Biochemist: A methionine sits on a helix of Baseplate assembly protein W, with two more close by and a strand alongside. That is the site for our helical minibinder.

The target sequence is MSGRGNTTTEPTNGVNMLGMDRNTGKPLSGVDHICQSIVDILTTPLGTRVMLPEYGSKLFDLVDNPTDPSLAMRIMMESAGAIARWEPRVRIDRINVLAVDIGKITILIIATDIETQQRLEFNNMELIF

The starting binder is MSIKEKAKEFKKKLPPEKKKYGEVILETIIEYPDYFEDEQVDKILERIAKAKNKKDFLEIMLEVLGNFVGLAIQEKSPFALKFIKFMMEELKK

Modelled complex:
């Protein structure tokens, strides 16, 4: 395991990268796969997957009204629920909404990989709708 | 000093005009101290001390919610749901 994680000697980076081949450029770590899965879940509107209509989240509906004063709270709750339903490899520890723009949400997610117990930090996840 | 003790000590000194929102924030930290980081709590306490209005407090509460939203959704904690309900009501005003 490379030295970006929670090992006794590693720096303050919160992301623990597990890779098989660092030179190919392919997403080879479980952290990158989890990140892509979370982005996919959060940006996929419910009902768009033919064989799995419950997959995704309601975030698409929320970005329609960026002036809603409860918007960040609703984004947090929907994100936590959707990830809990569709990404079983992680437990959500913290979510913060960093910015909401037309068609874009920027979000911080801190999670724990359930199998490895490693802390995963997605400090600036951009969700494009 | 532990996160729980910091929050309890600060709550004892909370002025009356900050009690409505300040107690909700502090009681949440006291109930779930393991969901917060020490430096984060120090900053939250400073923000409570500087808060002037409802908007300031609601912004602090939003940060606090972010630290236990997983608990609220997965475990349906009555305390966490009460916090959410309070915020929803105050945001509607």
């Amino acid at each position: 395991m490379s030295g970006r994680g929670n090992t006794t000697t590693e720096p303050t980076n919160g992301v623990n990268m597990l890779g098989m081949d660092r030179n190919t450029g392919k997403p080879l770590s479980g952290v990158d796969h989890i990140c892509q899965s979370i982005v996919d879940i959060l940006t996929t509107p419910l009902g768009t997957r033919v064989m799995l209509p419950e997959y995704g989240s309601k975030l698409f509906d929320l970005v329609d009204n960026p002036t809603d004063p409860s918007l960040a709270m609703r984004i947090m709750m929907e994100s936590a629920g959707a990830i809990a339903r569709w990404e079983p490899r992680v437990r959500i520890d913290r979510i913060n909404v960093l910015a909401v723009d037309i068609g874009k949400i920027t979000i911080l997610i801190i999670a724990t990989d359930i199998e490895t117990q490693q802390r995963l930090e997605f400090n600036n996840m951009e969700l494009i709708f | 000093m532990s996160i729980k003790e910091k929050a309890k000590e600060f709550k004892k000194k909370l002025p009356p005009e900050k009690k409505k929102y300040g107690e909700v924030i502090l009681e949440t930290i006291i109930e779930y101290p393991d969901y917060f980081e020490d430096e984060q709590v120090d900053k939250i306490l400073e923000r409570i001390a500087k808060a002037k209005n409802k908007k300031d407090f609601l912004e602090i509460m939003l940060e606090v919610l972010g630290n236990f939203v997983g608990l609220a959704i997965q475990e349906k904690s009555p305390f966490a749901l009460k916090f959410i309900k309070f915020m929803m009501e105050e945001l509607k005003k």

Structural biologist: However plausible they sound, the structures and binding effects I describe are computed, not measured.

Biochemist: We begin with T28S+I73V+M88K. Binder I73, on helix 4, rests against target A80, binder M88, on helix 5, meets target M73, and binder T28 has no stable contact. Gain, loss or no change?

Structural biologist: A predicted gain, so this becomes the baseline. V73 touches target M77 as well as A80, K88 keeps target M73, and S28 stays off the interface. The smaller valine may fit more snugly, but no substitution can take sole credit.

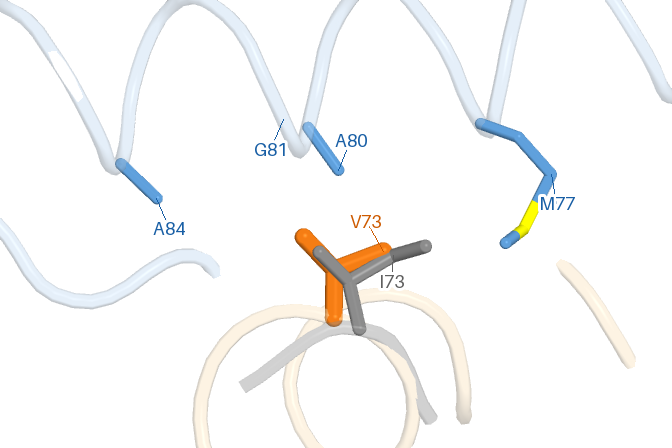
I73V beside target M77, A80, G81 and A84, with the old side chain gray, the new one orange and target residues blue. Here and below, any dashes link polar atoms that lie close in one sampled model; the text follows the consensus of the predictions, so the two can differ.

Biochemist: Binder L62 touches target A72, M73 and M76, G66 makes a backbone-to-backbone hydrogen bond with target I95, and Q74 meets target A84 and I92, hydrogen bonding to the latter's backbone. How does L62G+G66H+Q74L affect the thermodynamic favourability of binding?

Structural biologist: It is predicted to fall sharply, and the baseline stays. No reliable binding arrangement emerges. Histidine may crowd the strand, glycine gives up a nonpolar side chain, and leucine's side chain cannot hydrogen bond.

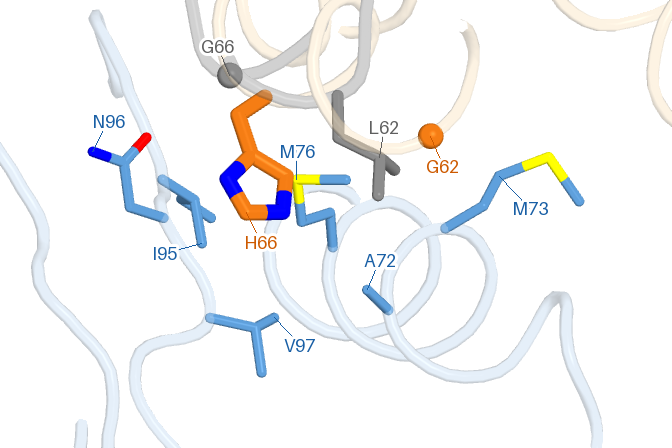
G66H and L62G with target A72, M73, M76 and I95.

Biochemist: On the binder, L71 has no lasting contact and M87 only grazes target M73. Would you label L71V+M87Y gain, loss or neutral?

Structural biologist: Gain, by prediction, and both carry forward. Y87 lies against target M73, while V71 remains out of contact. An aromatic ring is a good partner for methionine, a plausible explanation, though the substitutions come together.

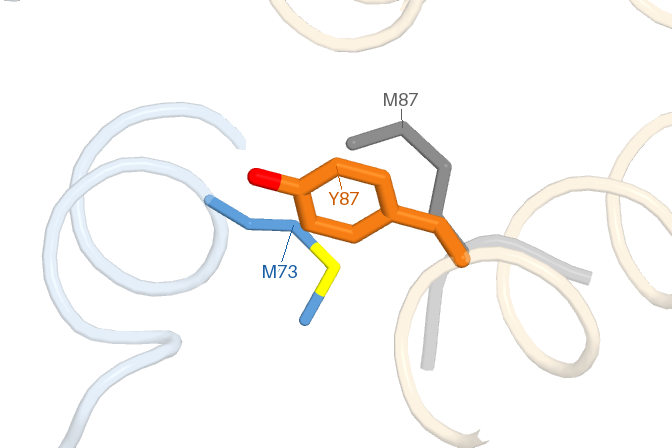
M87Y with target M73.

Biochemist: Binder E37, in a loop, forms a salt bridge with target R119, G66 bonds to target I95, and Y87 covers target M73. What would you expect from E37Y+G66N+Y87F?

Structural biologist: Expect much weaker binding, so we keep the baseline. The binder cannot be placed with confidence. Tyrosine lacks the charge for the salt bridge, and asparagine may be too large where the backbones meet.

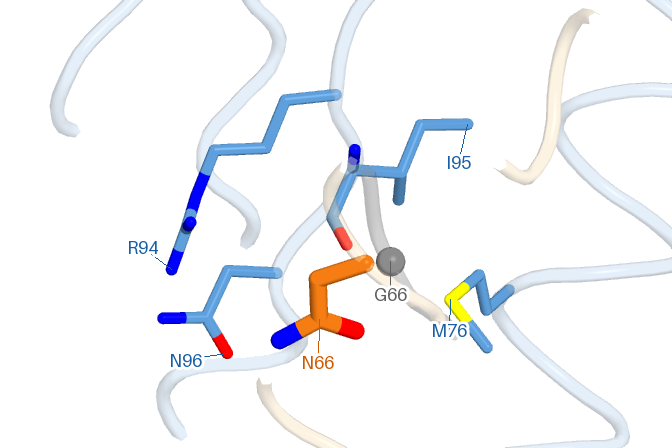
G66N with target M76, R94, I95 and N96.

Biochemist: Binder I60, on helix 4, makes no consistent contact. Gain, loss or no change from I60V?

Structural biologist: No real change is predicted, and I60 stays. Valine also sits off the interface, so the missing carbon probably matters little.

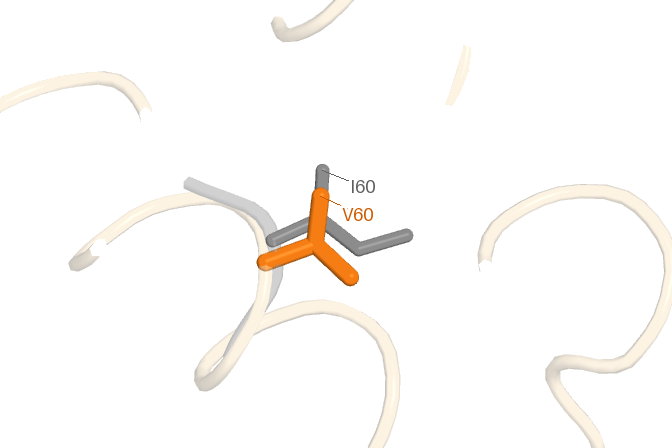
I60V, with no target residue near enough to draw.

Biochemist: Binder I84, on helix 5, leans on target M73 and M77. How does I84V affect the favourability of binding?

Structural biologist: As modelled, it is essentially unaffected, and the baseline holds. Valine reaches both methionines, which may suffice, although binder L65 loses target M73 and binder Q74 loses target A84.

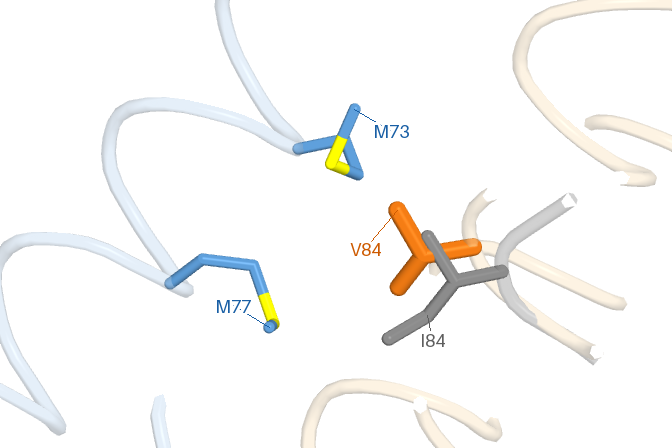
I84V with target M73 and M77.

Biochemist: Next door, binder F83 has no persistent contact with the target. Is F83L a gain, a loss or neutral?

Structural biologist: A computed gain, and it joins the baseline. L83 has no persistent contact either. Elsewhere, binder Q74 recovers its hydrogen bond to target I92, binder K88 is no longer near the like charge of target R74, and binder L65 eases off target M73 and M76. The helices may settle differently, but direct contacts don't explain the result.

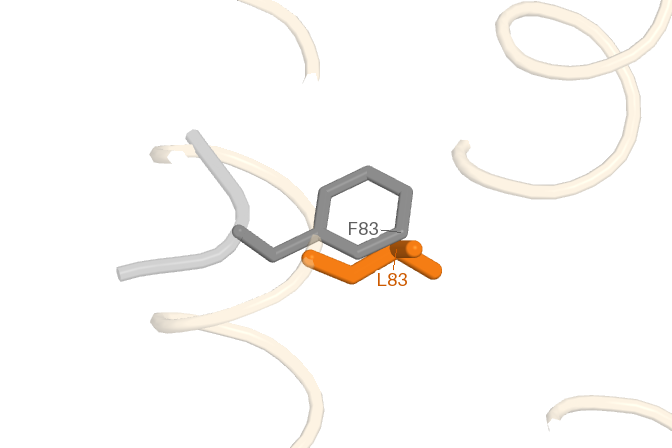
F83L, with no target residue within drawing distance.

Biochemist: Binder G66 bonds to target I95, V69 nestles among target M76, M77, A80 and I95, and I84 touches target M77. What should we expect from G66D+V69A+I84L?

Structural biologist: Expect far weaker binding, and none is kept. No dependable complex is predicted. Aspartate may force a charge into a tight space, while alanine would fill less of the nonpolar patch.

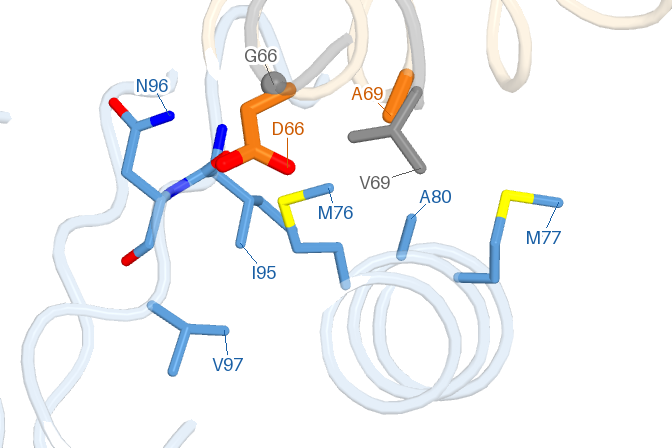
G66D and V69A, laid onto the earlier design's pose, with target M76, M77, A80 and I95.

Biochemist: This round is G66P+F79I+I84L. Binder G66 and I84 have those same partners, and F79, on helix 5, has no regular one. Gain, loss or no change?

Structural biologist: A large predicted loss, so the baseline stands. P66 keeps the backbone bond to target I95 and presses on target M76, R94 and N96. L84 meets target M73 and M77, and I79 stays clear. However, binder E37 loses its salt bridge, and binder L62 loses target M73 and M76. The proline ring may wedge the surfaces out of alignment.

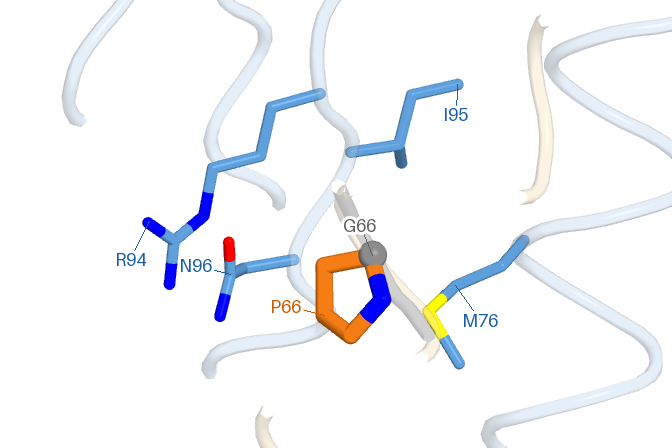
G66P with target M76, R94, I95 and N96.

Biochemist: Binder Q74 touches target A84 and bonds to the backbone of target I92, while binder E75 has no steady partner. What does Q74E+E75L do to the favourability of binding?

Structural biologist: It stays about level in the prediction, and neither is adopted. E74 keeps target A84 but cannot donate the hydrogen bond, and L75 gains no partner. That bond appears dispensable.

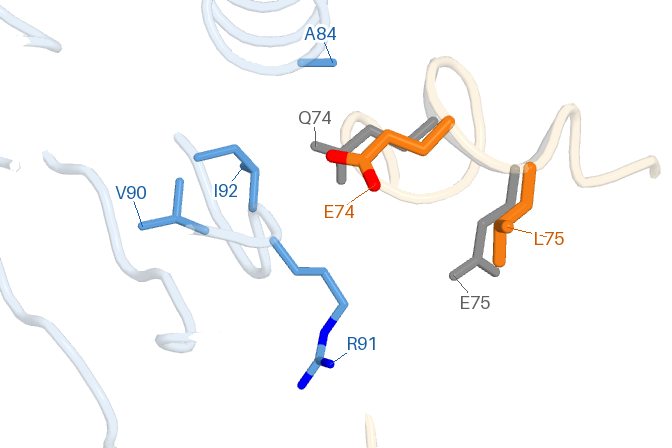
Q74E and E75L with target A84, V90, R91 and I92.

Biochemist: Binder K88 lies against target M73, and binder L91 against S70 in a target loop. How would you label K88A+L91I?

Structural biologist: Neutral, as computed, leaving the baseline alone. A88 still touches target M73, and I91 meets target P69 instead. This edge seems to accept various side chains.

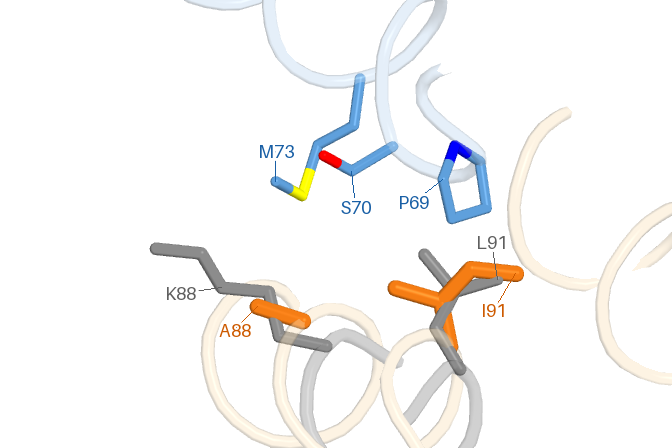
L91I and K88A with target P69, S70 and M73.

Biochemist: Binder G70, on helix 4, just brushes target I92. What would you expect with G70A?

Structural biologist: Expect roughly unchanged binding, so glycine stays. Alanine sits against target I92, but binder V69 loses target A80 and I95, and binder V73 loses target A80. The new contact may simply offset those losses.

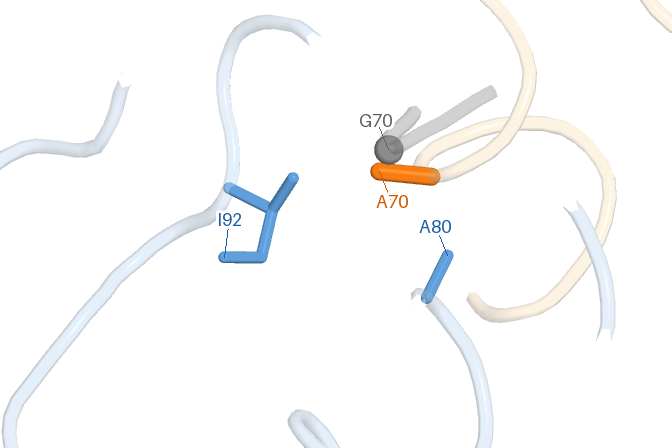
G70A with target A80 and I92.

Biochemist: Binder I84 contacts target M77, and binder Y87 contacts target M73. Gain, loss or no change from I84L+Y87M?

Structural biologist: No appreciable change is predicted, and the baseline remains. Both positions keep their partners. Binder L65 regains target M73 and M76, while binder L62 trades target M76 for P69. The nonpolar contacts seem able to redistribute, so tyrosine is not essential in this setting.

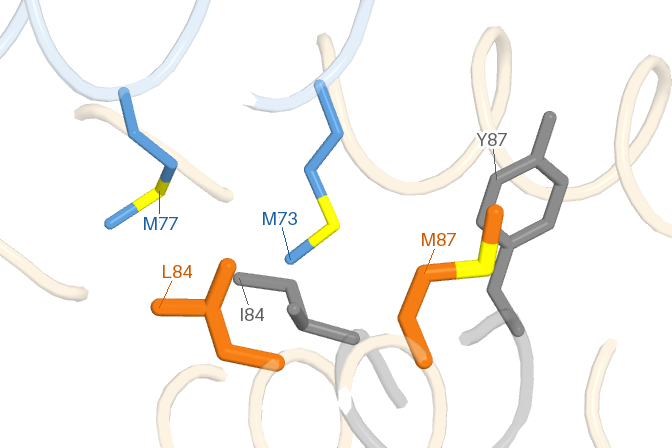
I84L and Y87M with target M73 and M77.

Biochemist: In the baseline, binder L65 only skims target M76. How is the favourability of binding affected by L65I?

Structural biologist: Hardly at all in the model, so leucine stays. Isoleucine makes fuller contact with target M76, apparently too small a difference to matter.

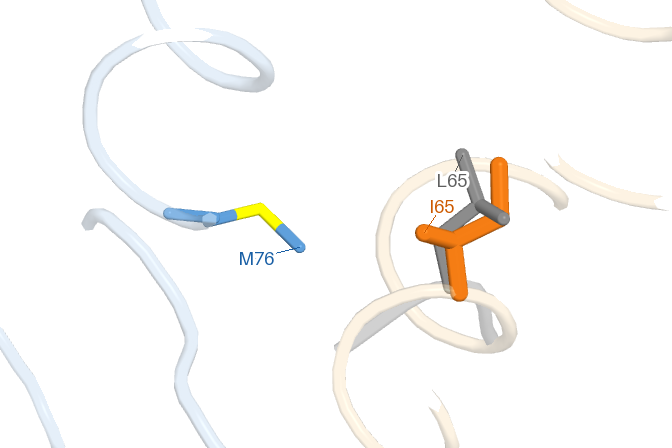
L65I with target M76.

Biochemist: Binder G66 bonds to target I95, and binder Q74 engages target A84 and I92. Would you call G66L+Q74H gain, loss or neutral?

Structural biologist: A heavy predicted loss, and neither carries forward. The binder finds no convincing position on the target. Since binder position 74 tolerates glutamate, I suspect leucine's bulk against the strand, though histidine could contribute.

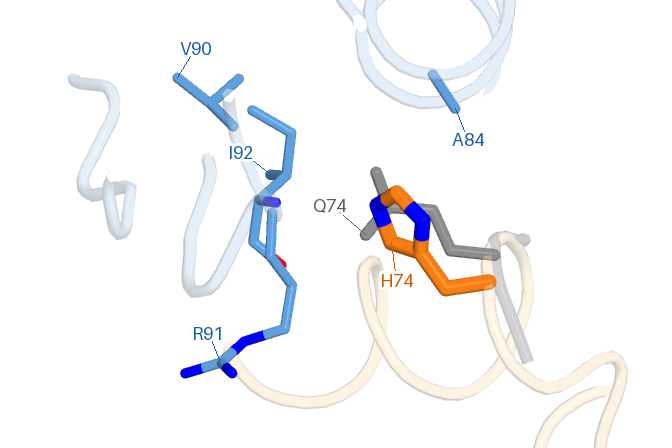
Q74H with target A84, V90, R91 and I92.

Biochemist: Binder L62 rests on target A72, M73 and M76, while binder E75 has no stable contact. What do you expect from L62P+E75V?

Structural biologist: Expect much the same binding, with the baseline retained. P62 only grazes target A72, M76 and N96, V75 stays off the interface, and binder Q74 picks up target R91. Proline usually strains a helix, and the contacts don't readily explain this tolerance.

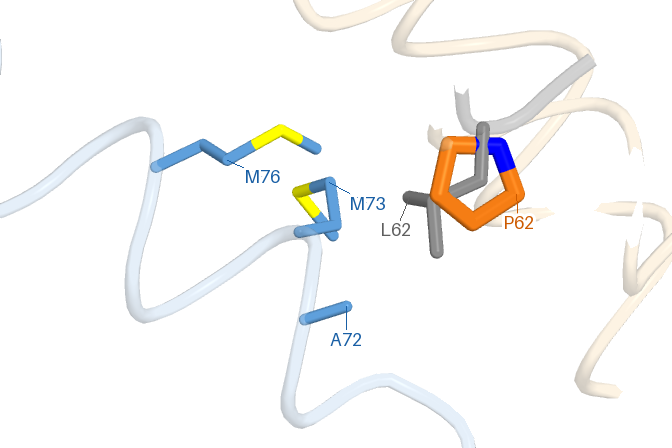
L62P with target A72, M73 and M76.

Biochemist: Which design comes out best overall?

Structural biologist: The one carrying T28S+L71V+I73V+F83L+M87Y+M88K. It is predicted to be far better than the start, with a confidently modelled interface.

Its sequence is MSIKEKAKEFKKKLPPEKKKYGEVILESIIEYPDYFEDEQVDKILERIAKAKNKKDFLEIMLEVLGNFVGVAVQEKSPFALKLIKFYKEELKK

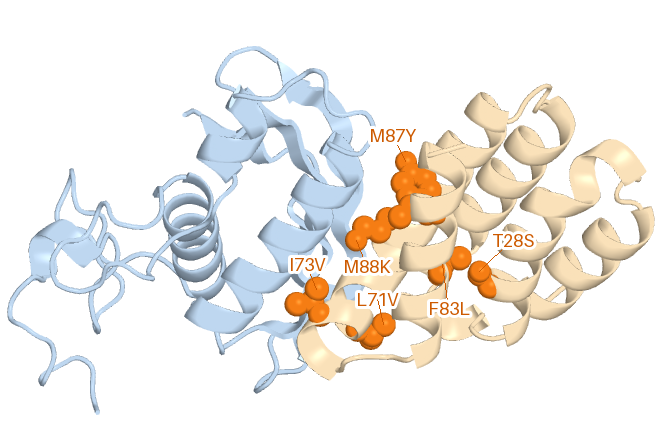
The whole final complex, with the target pale blue, the binder pale orange and side chains that differ from the start as orange spheres.

Biochemist: So what does this target want from a binder?

Structural biologist: The predictions favour a nonpolar face over target M73, M76, M77 and A80. On binder helix 4, that means aliphatic L62, V69 and V73. Helix 5 adds a medium aliphatic side chain at 84 and tyrosine or methionine at 87, with some latitude at 88 and 91. Leucine is favoured over phenylalanine at binder position 83, despite lying off the interface.

Around that face, the best model pairs acidic binder E37 and E63 with target R119 and R94, respectively. E63 also makes a backbone hydrogen bond to target N96, and binder N67 lies against target R94. The bond from binder Q74 to target I92 looks optional.

Above all, the predictions favour keeping glycine at binder position 66, where the backbone meets target I95. Every variant with histidine, asparagine, aspartate, proline or leucine there fares far worse. Each carries other substitutions, so the cause is inferred, but bulk at that close approach is the first thing to avoid.